# Substitutions at the interface between a minibinder and neuferricin

The target is the cytochrome b5 heme-binding domain of neuferricin from Xenopus tropicalis. Its binding site is formed by helices and loops in which aromatic side chains lie among polar groups. The binder is a helical protein of 90 residues that faces this site with its second and fourth helices.

Target sequence: GRLMSKEELSVYDGGPGSSGIYLAILGQVFDVHKGSKHYGPGGSYSFFAGKDASRAYMTGDFTEKGLVDDVTELSPLQMLHLHNWLSFYQQNYITIGKLT

Starting binder: MSEEAKKLVKEVKENLEKLKENHNLVPEIQDKIARLADEEYYDEAIELAEEYIKKLKEMDQNDELTKSYIKFAKGELKVVKKMKEEAEKQ

Co-folded model of the target and the binder:
């Protein structure tokens, strides 16, 4: 798999001129173009495009401060269910690689 | 309403009846509500999101995971309402 920085990830935001729509969860990067109605401009999950969704899935904070990979404050049960989201992405979307 | 959208509404309602017994249904519920909103079935998505929040509030409120699901669901509901408002401006 490809190794990708957060800066590189941010380029794949579905915006004008972007090469695609990616997001990251628990250190894994997914191509979500099949869900472009969700993740593309104007979609109900467009805030995840080009971002790490790990923290925001548990906090509901969709601002730039909340769209980060820092999960250190999450309880073990919250982490277990975040892995359920990871499994959902693994089953439904193409894995690109890992965040560095 | 399309046949695909009718199927999504039915599936979400079925999942909501099972939610207390199976929290693994959360990603599917949230994804299907988002799919309805993205297909411009805003009223249906809003109604289901509100029902989902109501079901979550019937669960153990001392559970951190349940609190997290409610927080996310409320955020999603705000997004869908905003999508509806933007669509009505056109």
């Amino acid at each position: 798999g490809r190794l990708m920085s957060k800066e590189e990830l941010s380029v794949y935001d579905g915006g004008p001129g972007s090469s695609g729509i990616y997001l990251a969860i628990l250190g894994q990067v997914f191509d979500v173009h099949k869900g472009s109605k969700h993740y593309g401009p104007g979609g109900s999950y467009s805030f995840f495009a080009g971002k790490d969704a790990s923290r925001a899935y548990m906090t509901g904070d969709f601002t730039e401060k909340g769209l980060v990979d820092d999960v250190t404050e999450l309880s073990p049960l919250q982490m277990l269910h975040l892995h359920n989201w990871l499994s959902f992405y693994q089953q439904n979307y193409i894995t690109i690689g890992k965040l560095t | 309403m399309s046949e695909e959208a009718k199927k999504l509404v039915k599936e979400v309602k079925e999942n909501l009846e099972k939610l207390k017994e199976n929290h693994n249904l959360v990603p599917e519920i949230q994804d299907k509500i988002a799919r309805l909103a993205d297909e411009e079935y805003y009223d249906e998505a809003i109604e289901l999101a509100e029902e989902y929040i109501k079901k979550l509030k019937e669960m153990d409120q001392n559970d951190e995971l349940t609190k997290s699901y409610i927080k996310f669901a409320k955020g999603e509901l705000k997004v869908v309402k905003k999508m509806k408002e933007e669509a009505e401006k056109q």

Every structure here is predicted, and every binding outcome is inferred from those predictions rather than measured. Each round alters the reference, meaning the best design so far, which at first is the starting binder.

Round 1. The binder receives glutamate in place of Asp38, phenylalanine in place of Ser68 and leucine in place of Glu76. Asp38, on helix 2, hydrogen-bonds to target His38 and Ser44. On helix 4, Ser68 bonds to target Gln78 and the Met58 backbone, while Glu76 rests against target Tyr45. The prediction is reduced binding. The variant cannot be placed reliably on the target, so its contacts are unknown, but larger side chains may upset closely spaced hydrogen bonds.

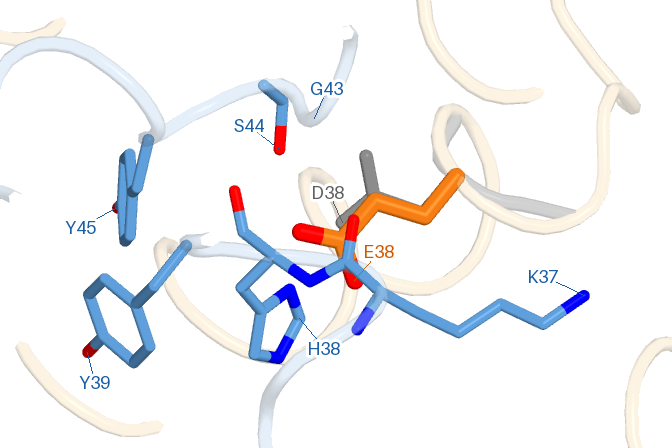
Glutamate (orange) in place of binder Asp38 (gray), drawn on the reference pose near target Lys37, His38 and Ser44 (blue). Dashes in these pictures mark polar contacts in a single prediction; some don't hold up in repeat predictions, and the text doesn't count them.

Round 2. The binder takes tyrosine in place of Asn15, arginine in place of Glu64 and glutamine in place of Tyr69. Asn15, on helix 1, has no lasting target contact, Glu64 grazes target Ser75 and Gln78, and Tyr69 packs against and hydrogen-bonds to target His81. Under these substitutions, the interface is expected to become much stronger, and all three enter the reference. Arg64 bonds to the target's Glu73 backbone, Gln69 only brushes His81, Tyr15 remains unengaged, and binder Pro27 gains contact with target Asn84. Removing a bulky ring at position 69 may help the helices settle, although no substitution is tested alone.

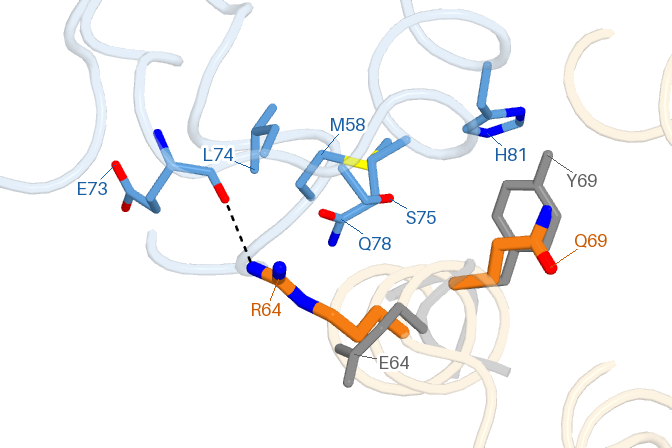
Arginine in place of binder Glu64 and glutamine in place of Tyr69, with target Glu73, Gln78 and His81.

Round 3. Helix 2 receives glutamine in place of His23 and serine in place of Asn24, both of which lightly touch target Asn84. The variant's predicted engagement with the target remains about steady, and the reference is kept. Both new residues brush Asn84, and Gln23 also grazes target His81. These peripheral positions seem to tolerate an exchange of polar side chains.

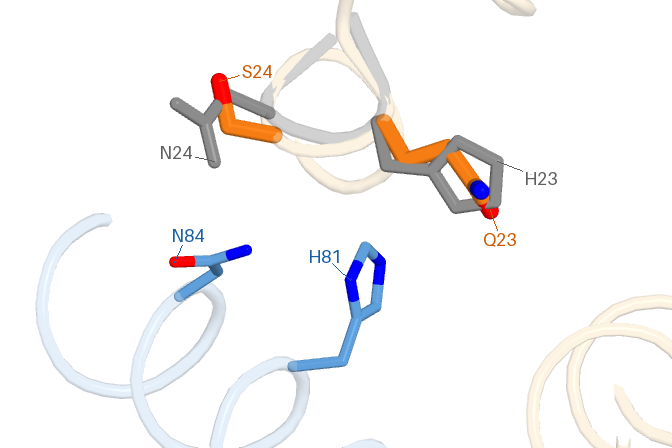
Glutamine in place of binder His23 and serine in place of Asn24, with target His81 and Asn84.

Round 4. The binder takes histidine in place of Ala34, glutamine in place of Asp38 and tryptophan in place of Phe72. Ala34 lies against target Tyr45, Asp38 bonds to target His38 and Ser44, and Phe72 sits among target Tyr45, Phe48, Ala56, Tyr57 and Phe62. In the model, the combination appears to compromise binding severely. No dependable pose emerges. All three replacements are larger, so crowding is a plausible cause.

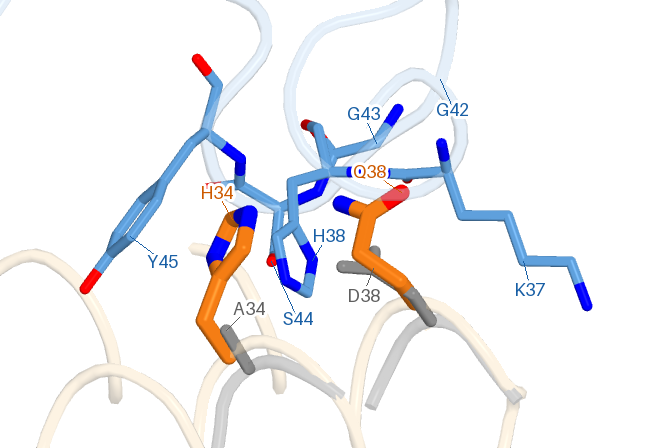
Glutamine in place of binder Asp38 and histidine in place of Ala34, drawn on the reference pose near target His38, Ser44 and Tyr45.

Round 5. Helix 2 receives glutamine in place of Arg35, which leans on target His38, and lysine in place of Asp38, which makes its hydrogen bonds beside target Lys37. The prediction is greatly reduced binding. The variant finds no clear placement. Reversing the charge at position 38 probably repels Lys37, and it also removes a hydrogen-bond acceptor.

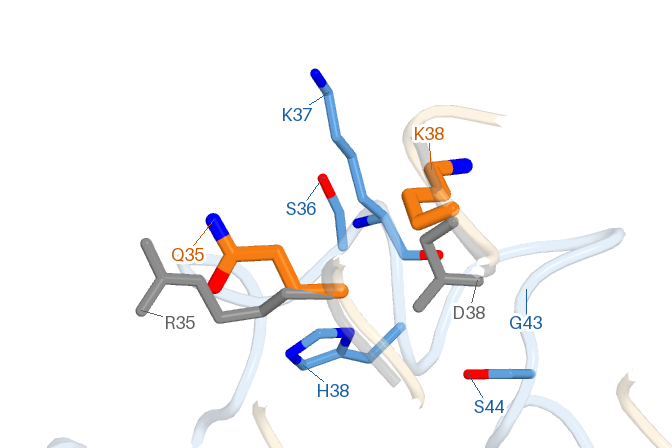
Lysine in place of binder Asp38 and glutamine in place of Arg35, drawn on the reference pose near target Lys37, His38 and Ser44.

Round 6. The binder takes glutamine in place of His23, which grazes target Asn84, and glycine in place of Ala34, which contacts target Tyr45. With this pair, the interface is expected to become stronger, and both are carried forward. Gln23 brushes target His81, while the Gly34 backbone bonds to target Ser44. The binder also gains hydrogen bonds from its Gln30 backbone to target Tyr45 and from Gln69 to target His81, although its Arg35 loses packing against target His38. Glycine usually destabilizes a helix, but here the missing methyl group may permit a closer approach.

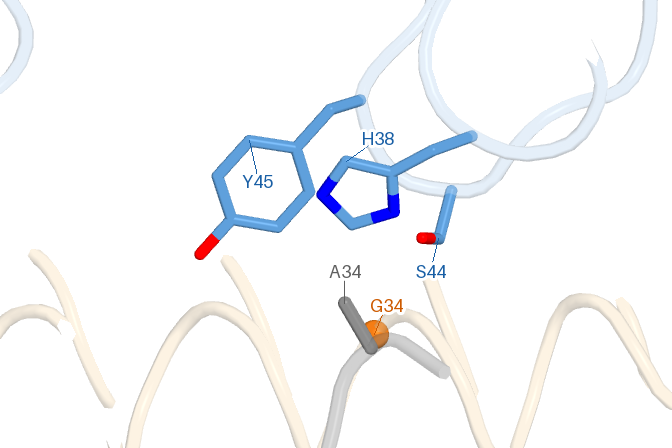
Glycine in place of binder Ala34, with target His38, Ser44 and Tyr45.

Round 7. The binder receives methionine in place of Arg35, alanine in place of Asp38 and serine in place of Phe72. Arg35 now only skims target His38 and Ser44, Asp38 bonds to both, and Phe72 fills the target's aromatic pocket. Predicted engagement fades sharply. No trustworthy complex results, plausibly because alanine cannot supply the side-chain hydrogen bonds and serine is too small and polar for the pocket.

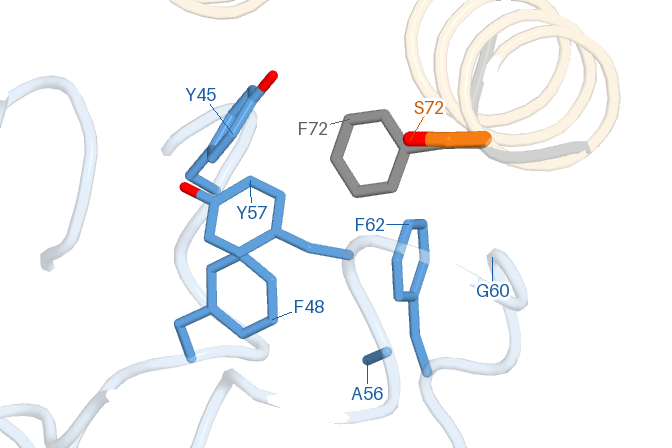
Serine in place of binder Phe72, drawn on the reference pose near target Tyr45, Phe48, Tyr57 and Phe62.

Round 8. The binder takes leucine in place of Glu28, phenylalanine in place of Asp63 and methionine in place of Ser68. Glu28 meets target Phe88, the loop residue Asp63 grazes target Leu77, and Ser68 bonds to target Met58 and Gln78. By the calculation, these substitutions appear to compromise binding badly. The pose is unresolved. Losing the small hydroxyl-bearing side chain at position 68 is one possible cause.

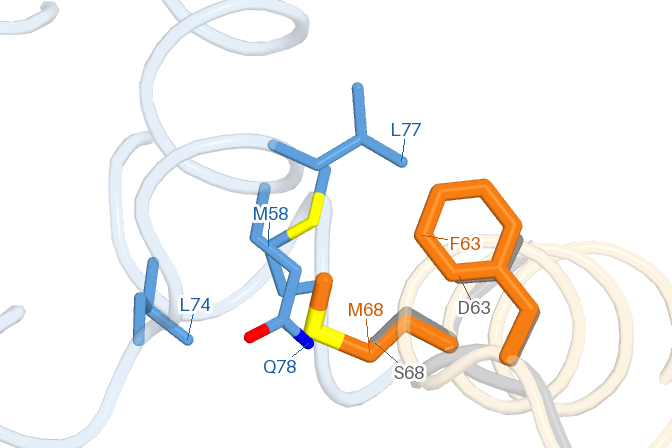
Methionine in place of binder Ser68 and phenylalanine in place of Asp63, drawn on the reference pose near target Met58, Leu77 and Gln78.

Round 9. The binder receives isoleucine in place of Glu28, next to target Phe88, and leucine in place of Phe72, which contacts target Tyr45, Ala56, Tyr57 and Phe62. The prediction is a large loss of binding. No reliable arrangement is found. Leucine is hydrophobic but may not fill the space of a flat ring, although the substitution at position 28 could also be responsible.

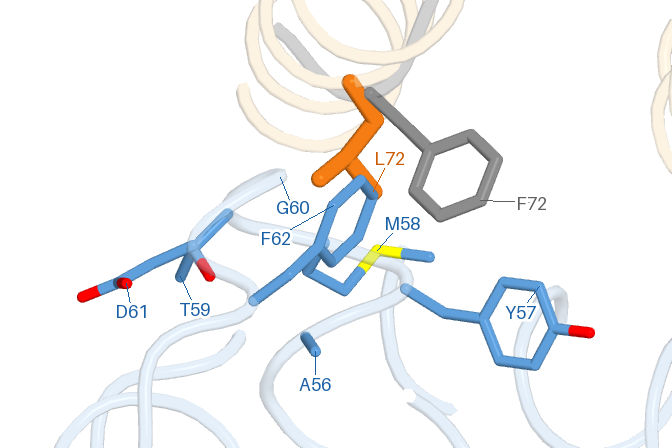
Leucine in place of binder Phe72, drawn on the reference pose near target Ala56, Tyr57 and Phe62.

Round 10. The binder takes glutamate in place of Gln23, glycine in place of Asp38 and asparagine in place of Arg64. The old residues respectively brush target His81, bond to target His38 and Ser44, and bond to the target's Glu73 backbone. The interface is expected to become much weaker. The binder adopts a different pose, with the Glu23 backbone bonded to target Tyr45, Asn64 bonded to target Asn92, and Gly38 lacking a steady partner. This suggests that Asp38 helps set the binder's orientation.

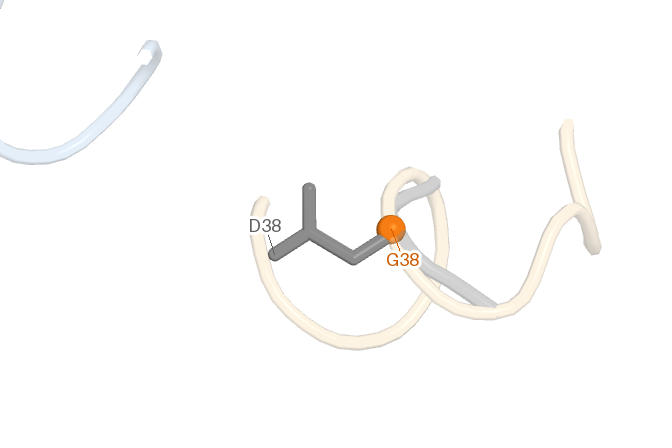
Glycine in place of binder Asp38, with the two binders superimposed and no target residue near enough to draw.

Round 11. The binder receives tyrosine in place of Asp31, glutamate in place of Arg64 and alanine in place of Glu76. Asp31 bonds to target His38 and touches Phe88, Arg64 bonds to target Glu73, and Glu76 bonds to target Tyr45. Modelled engagement fades markedly. In an altered pose, Tyr31 lies against target Thr59, Glu64 grazes target Phe88 and Asn92, and Ala76 grazes target Leu77 and His81. Removing hydrogen bonds from both helices may release the original arrangement.

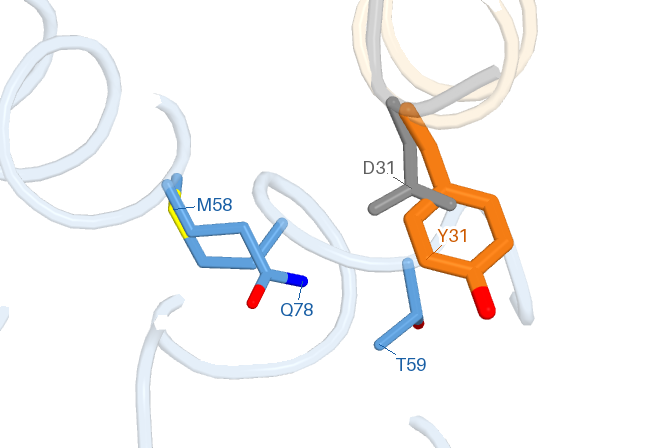
Tyrosine in place of binder Asp31, with the two binders superimposed near target Met58, Thr59 and Gln78.

Round 12. The binder takes phenylalanine in place of both Asp31, the partner of target His38, and Ser68, the partner of target Met58 and Gln78. In the model, the pair appears to compromise binding heavily. The variant has no convincing placement. Neither ring can reproduce the side-chain hydrogen bonds, and their bulk probably holds the surfaces apart.

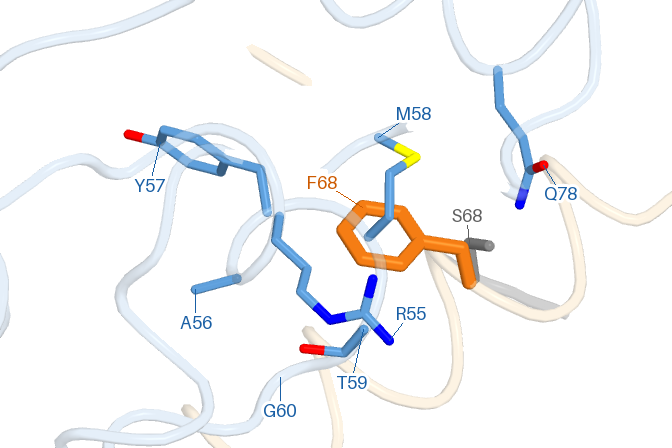
Phenylalanine in place of binder Ser68, drawn on the reference pose near target Met58, Thr59 and Gln78.

Round 13. The binder receives leucine in place of Gln30, glutamate in place of Phe72 and threonine in place of Val79. Gln30 contacts target Trp85 and Tyr45, Phe72 occupies the aromatic pocket, and Val79 rests on target Ser44, Phe47 and Phe62. The prediction is far weaker binding. The new contacts cannot be assigned, but burying a charge among aromatic rings is likely to be costly.

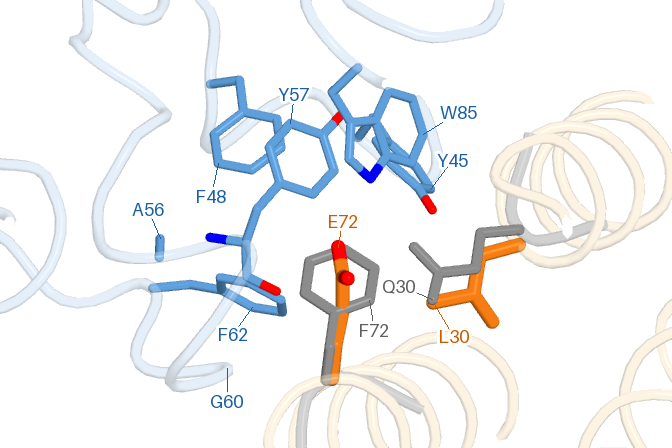
Glutamate in place of binder Phe72 and leucine in place of Gln30, drawn on the reference pose near target Tyr45, Phe62 and Trp85.

Round 14. Helix 4 takes glutamate in place of Leu65, which packs against target Leu77, Gln78 and His81, and serine in place of Val79, which covers target Ser44, Phe47 and Phe62. The interface is expected to become far weaker. Glu65 bonds to target Ser75 and still meets Leu77 and Gln78, but Ser79 only skims target Ser44 and Phe47. Binder Val26 and Ser68 lose their packing against target His81 and Met58, respectively. The new hydrogen bond apparently cannot repay the lost hydrophobic contact.

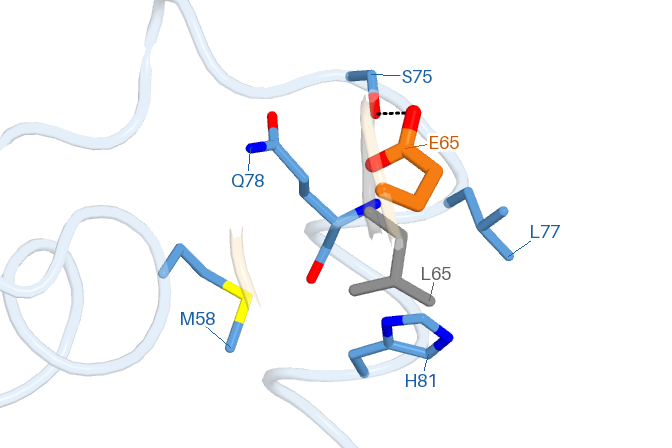
Glutamate in place of binder Leu65, with target Ser75, Leu77, Gln78 and His81.

Round 15. The binder receives methionine in place of Gln23, tyrosine in place of Asp38 and leucine in place of Asp63. Gln23 and Asp63 lightly touch target His81 and Leu77, respectively, while Asp38 bonds to target His38 and Ser44. Predicted engagement fades steeply. No pose is well supported. Tyrosine is probably a poor match for a polar niche that accommodates a short carboxylate.

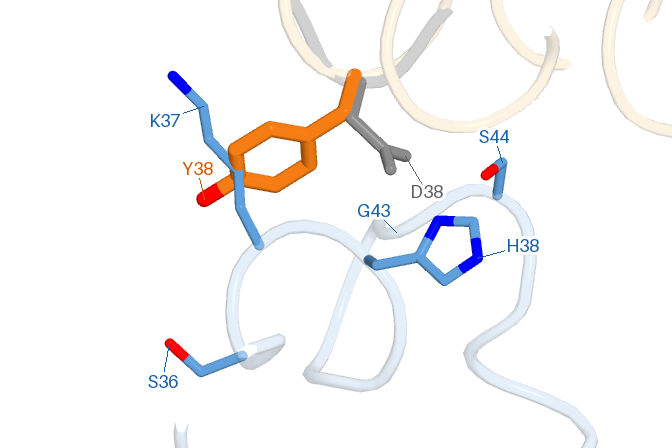
Tyrosine in place of binder Asp38, drawn on the reference pose near target Lys37, His38 and Ser44.

Round 16. Helix 4 takes glutamine in place of Ser68, which bonds to target Met58 and Gln78, and phenylalanine in place of Gln69, which bonds to target His81. By the calculation, the pair appears to compromise binding greatly. Both new residues pack against the same partners without the hydrogen bonds. Binder Arg64 also loses its bond to target Glu73, and binder Glu76 its packing against target Tyr45, suggesting that the added bulk disturbs the seating of the helix.

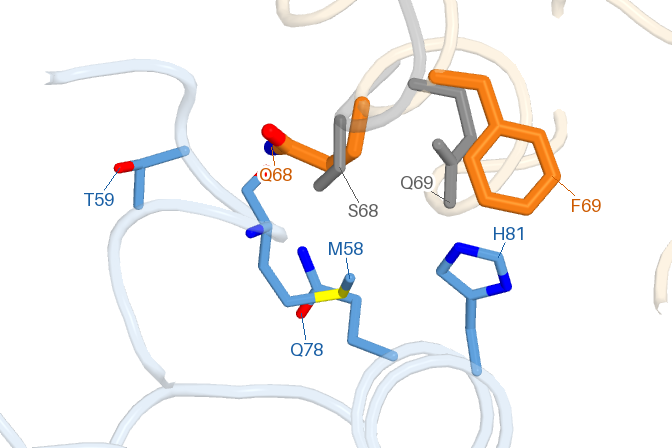
Glutamine in place of binder Ser68 and phenylalanine in place of Gln69, with target Met58, Gln78 and His81.

Round 17. The binder receives isoleucine in place of Val9, serine in place of Asn24 and glutamate in place of Arg64. Val9, on helix 1, has no regular target partner, Asn24 now bonds to target Asn84, and Arg64 bonds to the target's Glu73 backbone. The prediction is enhanced binding, and the variant becomes the reference. Ile9 remains unengaged, Ser24 grazes Asn84, and Glu64 packs against target Gln78. Binder Arg35 regains packing with target His38, while Gln69 loses its bond to target His81 and Phe72 its contact with target Ala56. These contacts do not readily explain the gain.

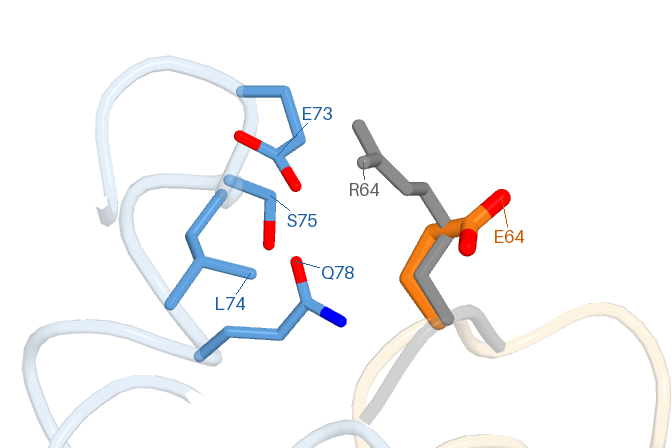
Glutamate in place of binder Arg64, with target Glu73, Ser75 and Gln78.

Round 18. The binder takes tyrosine in place of Gly34, aspartate in place of Glu39 and isoleucine in place of Val79. The Gly34 backbone bonds to target Ser44, Glu39 forms a salt bridge with target Lys37, and Val79 contacts target Ser44, Phe47 and Phe62. Modelled engagement fades sharply. Asp39 keeps the salt bridge, Ile79 loses Phe62, and Tyr34 packs against target Ser44 and Tyr45 without the backbone bond. Binder Gln30 and Asp31 lose their hydrogen bonds, and Pro27 its contact with target His81, as though the tyrosine wedges helix 2 away.

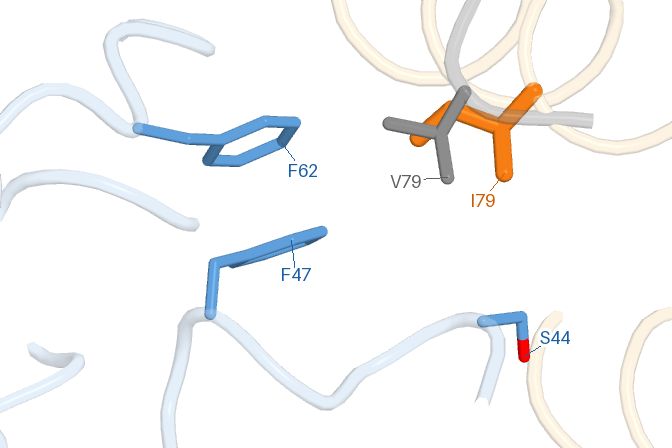
Isoleucine in place of binder Val79, with target Ser44, Phe47 and Phe62.

The best design is that of round 17, which is predicted to bind far better than the starting binder. It carries Ile9, Tyr15, Gln23, Ser24, Gly34 and Gln69, with position 64 returned to its original glutamate.

Final binder: MSEEAKKLIKEVKEYLEKLKENQSLVPEIQDKIGRLADEEYYDEAIELAEEYIKKLKEMDQNDELTKSQIKFAKGELKVVKKMKEEAEKQ

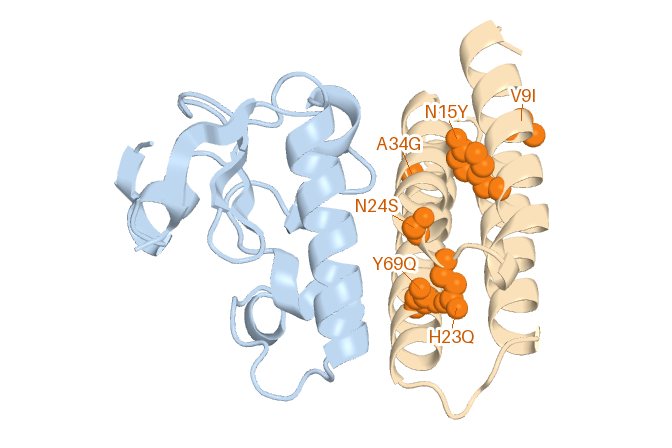
The final complex, with the target pale blue, the binder pale orange and side chains that differ from the start as orange spheres.

On binder helix 2, the predictions favor short acidic side chains at positions 31 and 38 for hydrogen bonding to target His38, with Asp38 also engaging target Ser44. They favor minimal bulk at position 34, where the backbone approaches the target. An acid at position 39 pairs with target Lys37, while binder Pro27, Glu28 and Gln30 cover the patch formed by target Trp85 and Phe88.

On helix 4, they favor phenylalanine at position 72 in the aromatic pocket, serine at 68 for the target's Met58 backbone and Gln78, and hydrophobic leucine and valine at 65 and 79. Glutamine may suit position 69 better than a ring. Peripheral binder positions 23, 24 and 64 accept more than one polar residue. Because the substitutions come in groups, each preference is an inference. Taken together, the predictions argue against replacing binder Asp38 or Phe72, enlarging positions 31, 34 or 68, and making positions 65 and 79 polar.